# Mutating a nanobody against a Streptomyces DNA-binding protein

The target is a sigma factor-like helix-turn-helix DNA-binding protein from Streptomyces.

Target sequence: MCWRQATPLDAPGENPIGEEDRQLLILLVSGLKDEAIARQLGWSVRTMRRRMSRLLESLGAANRFQAGVIAARSGWL

Starting nanobody, numbered sequentially along the chain: QVQLQESGGGLVQPGGSLRLSCAASGSDLSDYNVGWYRQPPGKQREWVATIFSDGSTRYADSVKGRFAISRDNAKNTVYLQMNDLKPEDTAVYYCNAVYNEEESWGQGTQVTVSS

The structures and binding effects we discuss may be plausible, but all are computed and none is measured.

## Trial 1: F52M

We begin in the binder's CDR2, where Phe52 rests against the target's Gln23, Leu27 and Leu41. Methionine here is predicted to be severely damaging. The model finds no convincing complex, perhaps because a flexible chain cannot replace the ring's broad face. The starting design remains our reference, the best so far.

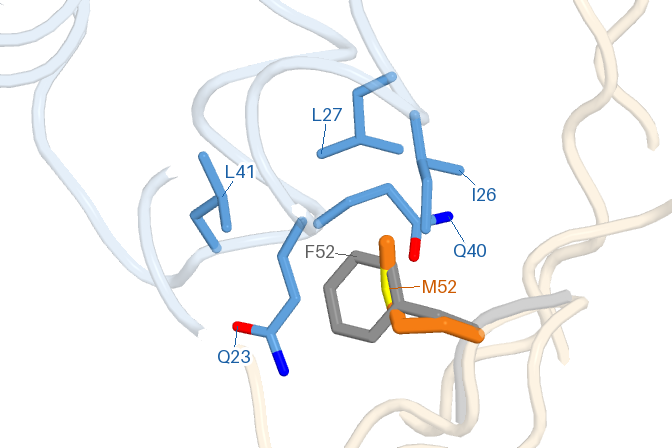
F52M near target Gln23, Leu27 and Leu41, with the old side chain gray, the new one orange and target residues blue. Only one of the repeated predictions is pictured each time, with dashes for its possible hydrogen bonds; the text follows the consensus of the predictions, so the two can differ.

## Trial 2: G35N

Gly35, in CDR1, only grazes the target's Gln40. With asparagine, the nanobody is far less likely to bind, by the model. No reliable pose emerges, and there may simply be no room for this side chain.

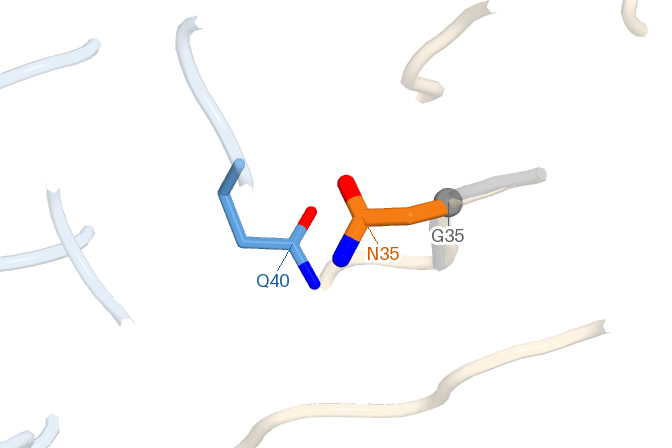
G35N beside target Gln40.

## Trial 3: V34S

Next door, Val34 also just brushes the target's Gln40. The mutation to serine is predicted to be beneficial. Serine touches Gln40 just as lightly, so the contacts do not explain the gain. We carry Ser34 forward in the new reference.

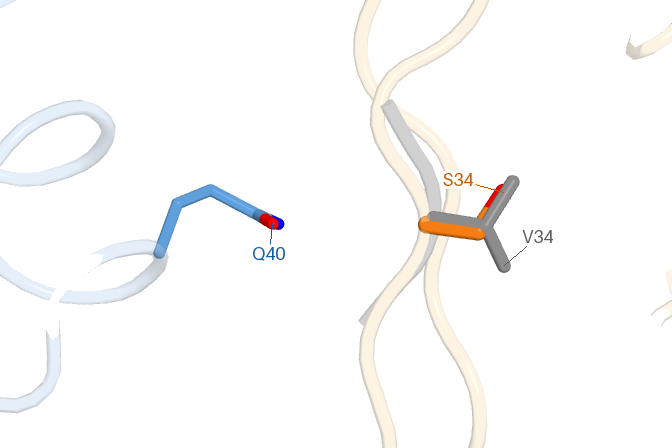
V34S and target Gln40.

## Trial 4: R58K

Arg58, in CDR2, forms a salt bridge with the target's Glu20, hydrogen-bonds to its Leu41 backbone, and lies against Leu41 and Trp43. Lysine is predicted to be strongly deleterious, leaving the placement uncertain. Charge alone seems insufficient: arginine's flat guanidinium group can donate hydrogen bonds over a wider span.

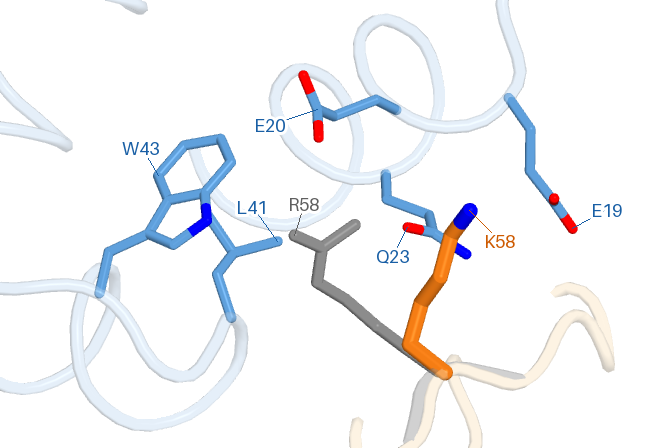
R58K among target Glu20, Gln23, Leu41 and Trp43.

## Trial 5: S34P

Now we try proline at Ser34, which has only its marginal contact with the target's Gln40. By the model, binding becomes much less likely. No dependable complex forms, possibly because proline restricts the backbone and removes its amide hydrogen.

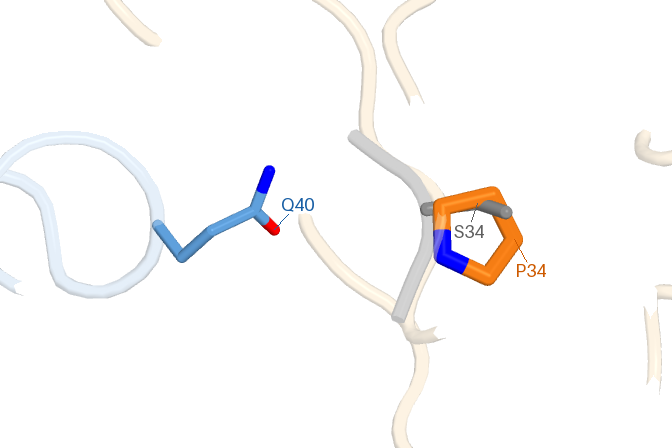
S34P near target Gln40.

## Trial 6: F52Y

Tyrosine adds a hydroxyl to Phe52, the ring lying on the target's Gln23, Leu27 and Leu41. This mutation is predicted to be very damaging, and the model cannot place the binder with confidence. Aromaticity is apparently not enough; the hydroxyl may crowd a snug, largely nonpolar site.

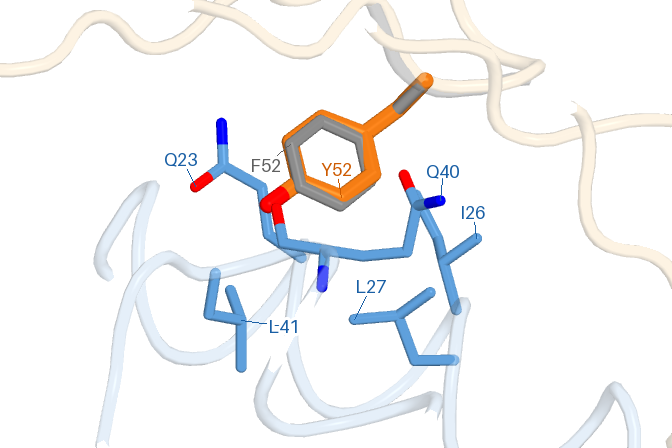
F52Y with target Gln23, Leu27 and Leu41.

## Trial 7: S56T

Ser56, in CDR2, hydrogen-bonds to the target's Gln23. A change to threonine is predicted to be highly deleterious. The hydroxyl survives, yet no clear pose does, suggesting that the added methyl gets in the way.

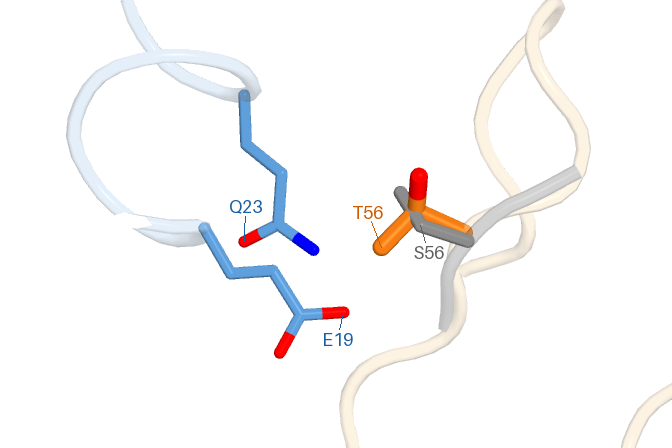
S56T near target Glu19 and Gln23.

## Trial 8: S56Y

What about tyrosine in place of Ser56 and its hydrogen bond to the target's Gln23? This variant is far less likely to bind, by the model, and has no trustworthy pose. Both substitutes keep a hydroxyl but add bulk, so space is probably limited.

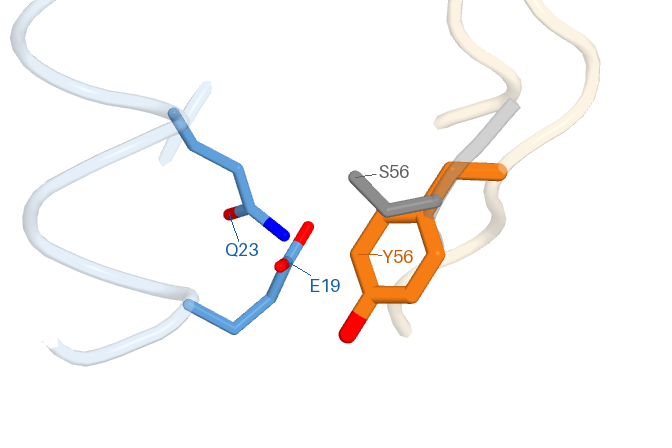
S56Y beside target Glu19 and Gln23.

## Trial 9: N96D

In CDR3, Asn96 hydrogen-bonds to the target's Gln40. Aspartate, nearly the same shape, is predicted to be severely damaging. The binding mode becomes uncertain, plausibly because the side chain loses its hydrogen-bond donor and brings a charge into a sheltered spot.

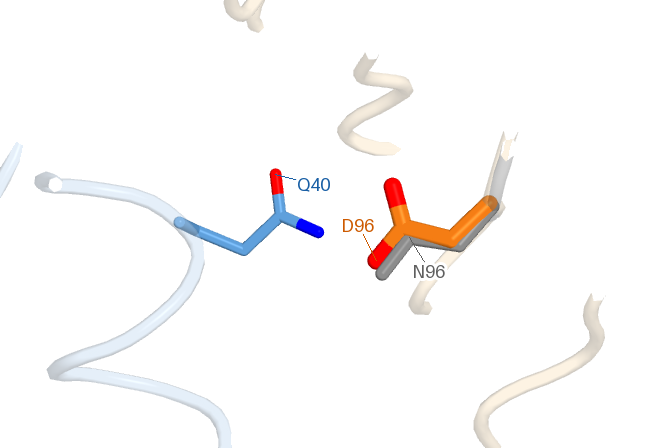
N96D and target Gln40.

## Trial 10: R58D

Here we reverse the charge of Arg58, the partner of the target's Glu20, Leu41 and Trp43. The mutation is predicted to be strongly deleterious. The nanobody adopts a different pose, with Asp58 forming a salt bridge to the target's Arg39. That pairing apparently cannot make up for the arginine's lost network.

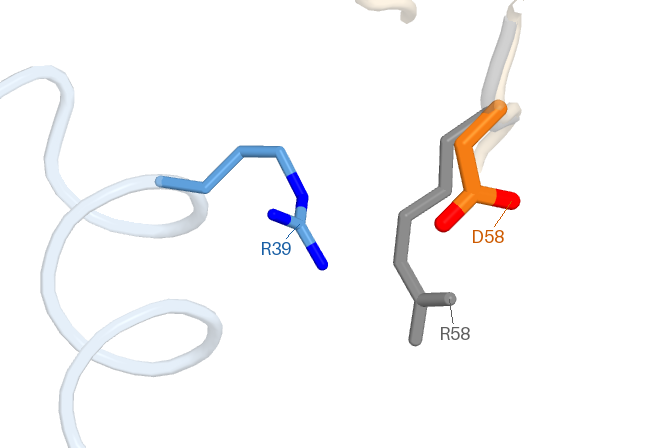
R58D with target Arg39.

## Trial 11: R58P

Proline is next at Arg58, again replacing the links to the target's Glu20, Leu41 and Trp43. By the model, this nanobody is much less likely to bind, and no pose is credible. Like lysine and aspartate, proline lacks the guanidinium group, and it may also distort the backbone.

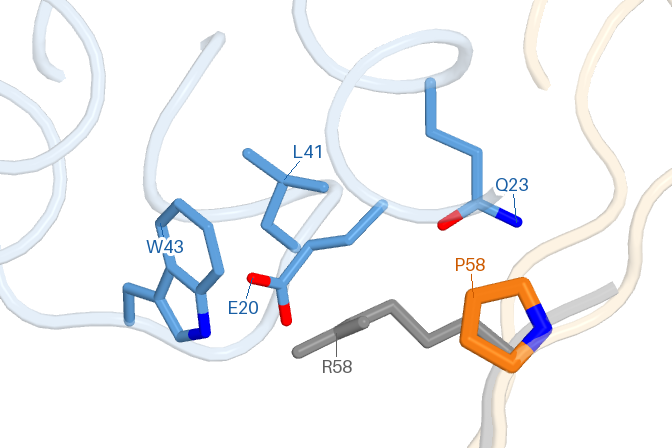
R58P near target Glu20, Leu41 and Trp43.

## Trial 12: N33Q

Asn33, in CDR1, leans on the target's Leu27. Lengthening it to glutamine is predicted to be very damaging. The complex is no longer well defined, perhaps because the longer amide does not fit.

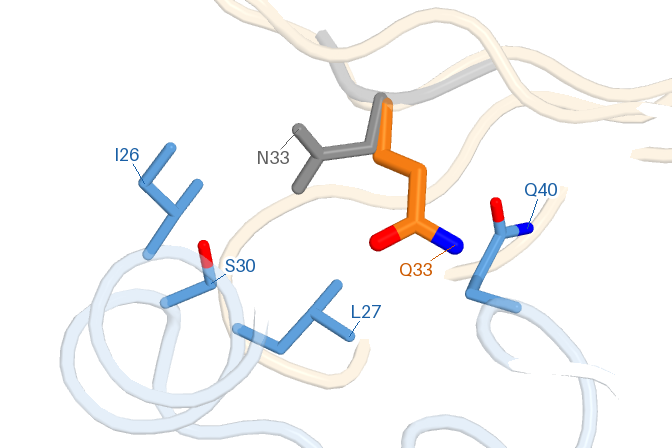
N33Q near target Ile26, Leu27, Ser30 and Gln40.

## Trial 13: E101G

Glu101, in CDR3, makes a backbone-to-backbone hydrogen bond with the target's Ser30 and sits against its Gly31. Glycine is predicted to be advantageous.

Gly101 only skims the target's Ser30, Gly31 and Leu32. Elsewhere, binder Glu103 gains contact with target Ala36, and binder Arg58 shifts its packing from target Leu41 and Trp43 to Gln23. Binder Asn33 leaves target Leu27. A more flexible loop may let the interface settle differently. Gly101 joins Ser34 in the reference.

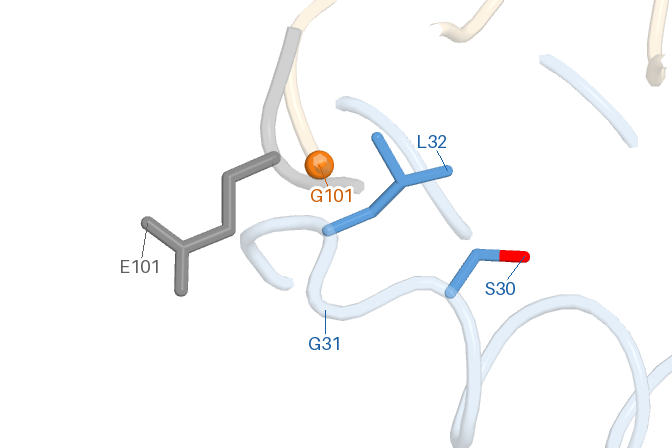
E101G beside target Ser30, Gly31 and Leu32.

## Trial 14: R58K

We retry lysine in this new background, where Arg58 pairs with the target's Glu20, touches Gln23 and hydrogen-bonds to the Leu41 backbone. It is predicted to be highly deleterious, again without a reliable pose. The polar contacts common to both backgrounds may be what require arginine.

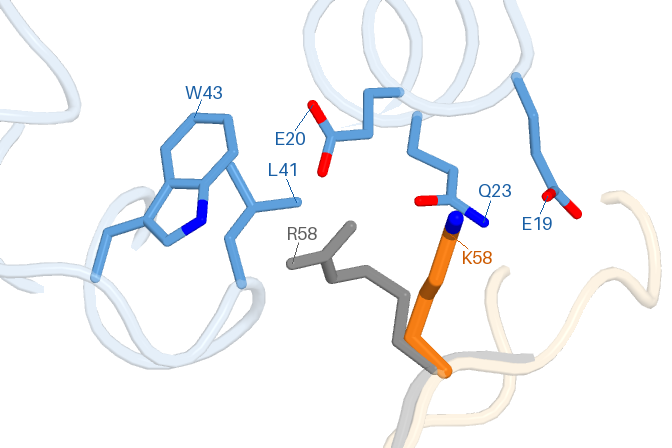
R58K with target Glu20, Gln23 and Leu41.

## Trial 15: V98I

Val98, in CDR3, nestles against the target's Leu32 and Gln40. Isoleucine makes the nanobody far less likely to bind, by the model. No convincing arrangement appears; in this reference, one extra carbon may be hard to accommodate.

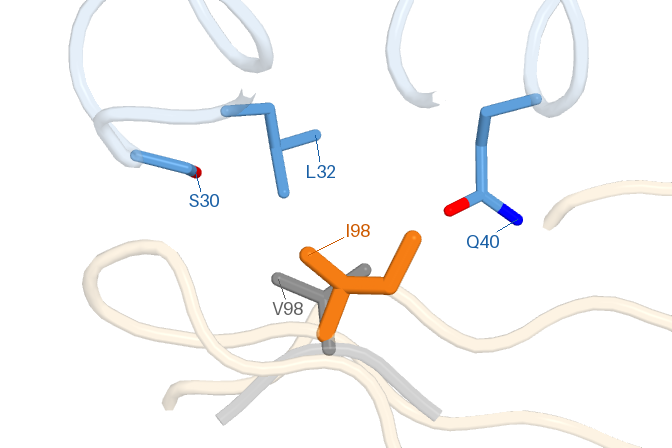
V98I near target Ser30, Leu32 and Gln40.

## Trial 16: F52T

We return to Phe52, which covers the target's Gln23, Leu27 and Leu41, and try threonine. The mutation is predicted to be severely damaging, with the binder's position unresolved. A small polar residue presumably leaves the leucines uncovered. Together with methionine and tyrosine, this suggests a close fit to phenylalanine.

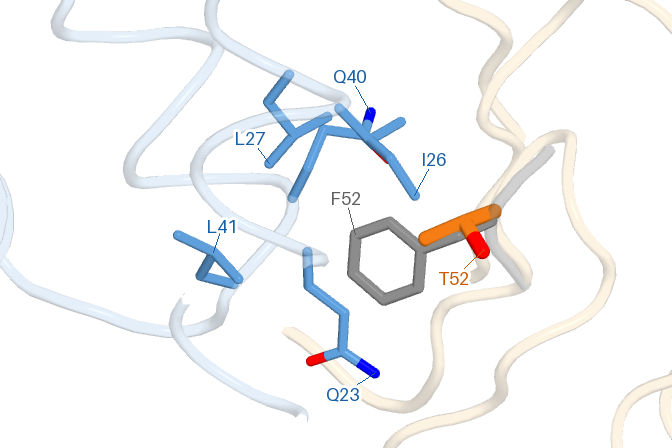
F52T facing target Gln23, Leu27 and Leu41.

## Trial 17: D54L

Asp54, in CDR2, touches the target's Arg22 and Ile26 and forms a salt bridge with that arginine. Leucine is predicted to be strongly deleterious, and yields no dependable complex. Any hydrophobic contact with Ile26 seems a poor trade for the charge pair.

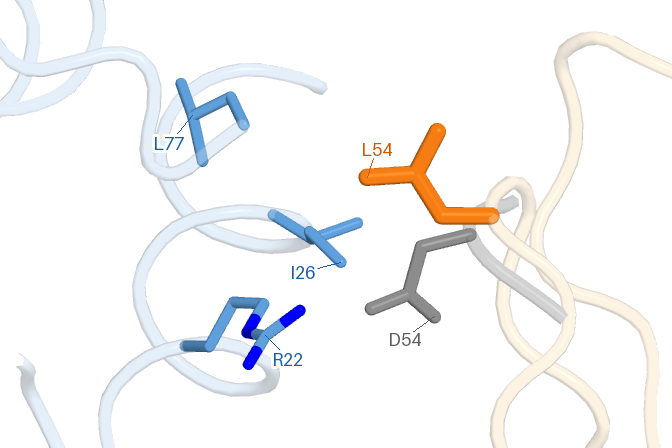
D54L near target Arg22, Ile26 and Leu77.

## Trial 18: T50S

Thr50, in CDR2, presses against the target's Gln40 and hydrogen-bonds to its backbone. With serine, the nanobody is more likely to bind, by the model.

Ser50 keeps the hydrogen bond but gives up the packing. Binder Ser56 now reaches target Glu19, and binder Arg58 packs against target Leu41 again. Removing the methyl may let CDR2 sit closer. Ser50 enters the reference.

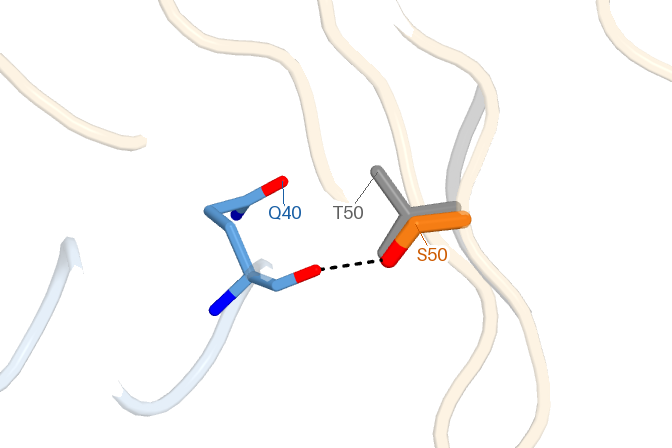
T50S beside target Gln40.

## Trial 19: V98I

With Ser50 in place, we retry isoleucine at Val98, still against the target's Leu32 and Gln40. The mutation is predicted to be tolerated, with essentially no change.

Ile98 keeps both contacts. Binder Asn33 gains a hydrogen bond to target Ser30, and the binder's Ser34 backbone gains one to target Gln40, while binder Glu103 loses its contacts with target Ala36 and Gln40. These changes may cancel out. Only T50S separates this from the earlier V98I variant, so serine may leave more room around Gln40. The reference keeps Val98.

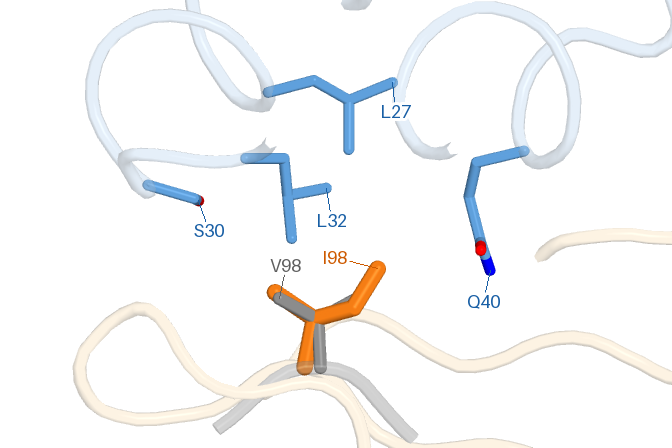
V98I with target Leu27, Ser30, Leu32 and Gln40.

## The resulting design

The best design carries V34S, T50S and E101G: QVQLQESGGGLVQPGGSLRLSCAASGSDLSDYNSGWYRQPPGKQREWVASIFSDGSTRYADSVKGRFAISRDNAKNTVYLQMNDLKPEDTAVYYCNAVYNGEESWGQGTQVTVSS

By the model, it is far more likely to bind than the starting nanobody, and its interface is predicted with confidence.

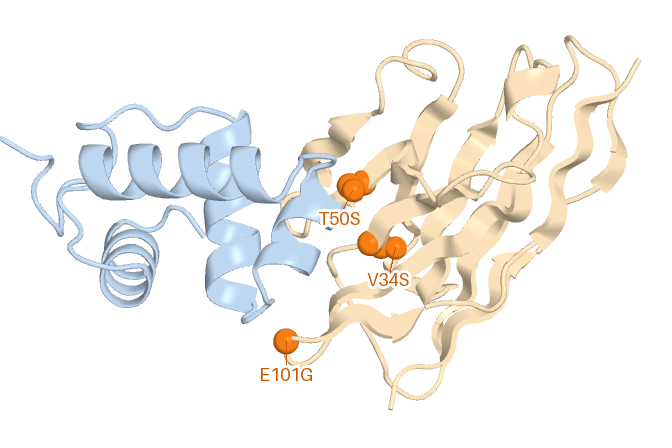
The whole final complex, with the target pale blue, the binder pale orange and side chains that differ from the start as orange spheres.

## What this target wants

So what do the predictions favor? In the binder's CDR2, they favor phenylalanine at 52 over the target's Leu27 and Leu41, aspartate at 54 opposite Arg22, serine at 56 bonding to Gln23, and arginine at 58 bridging Glu20 and the Leu41 backbone.

Around the target's Gln40, they favor compact binder residues: serine at 34 and 50, glycine at 35, asparagine at 96 and valine at 98, where isoleucine is tolerated only alongside Ser50. They also favor glycine at 101, whose backbone bonds to the target's Ser30 in the final complex.

The binder's Glu103 and framework Tyr37 and Trp105 engage the target's Arg39, while framework Trp47 lies on its Leu41 and Gly42. These positions were never mutated, so their requirements are untested.

The predictions argue against proline at binder positions 34 and 58, extra bulk at 33, 35 and 56, a negative charge at 96, and loss of the charge pairs at 54 and 58. Even conservative swaps can carry a large predicted cost, and every mutation carried forward makes a side chain smaller while sparing the salt bridges.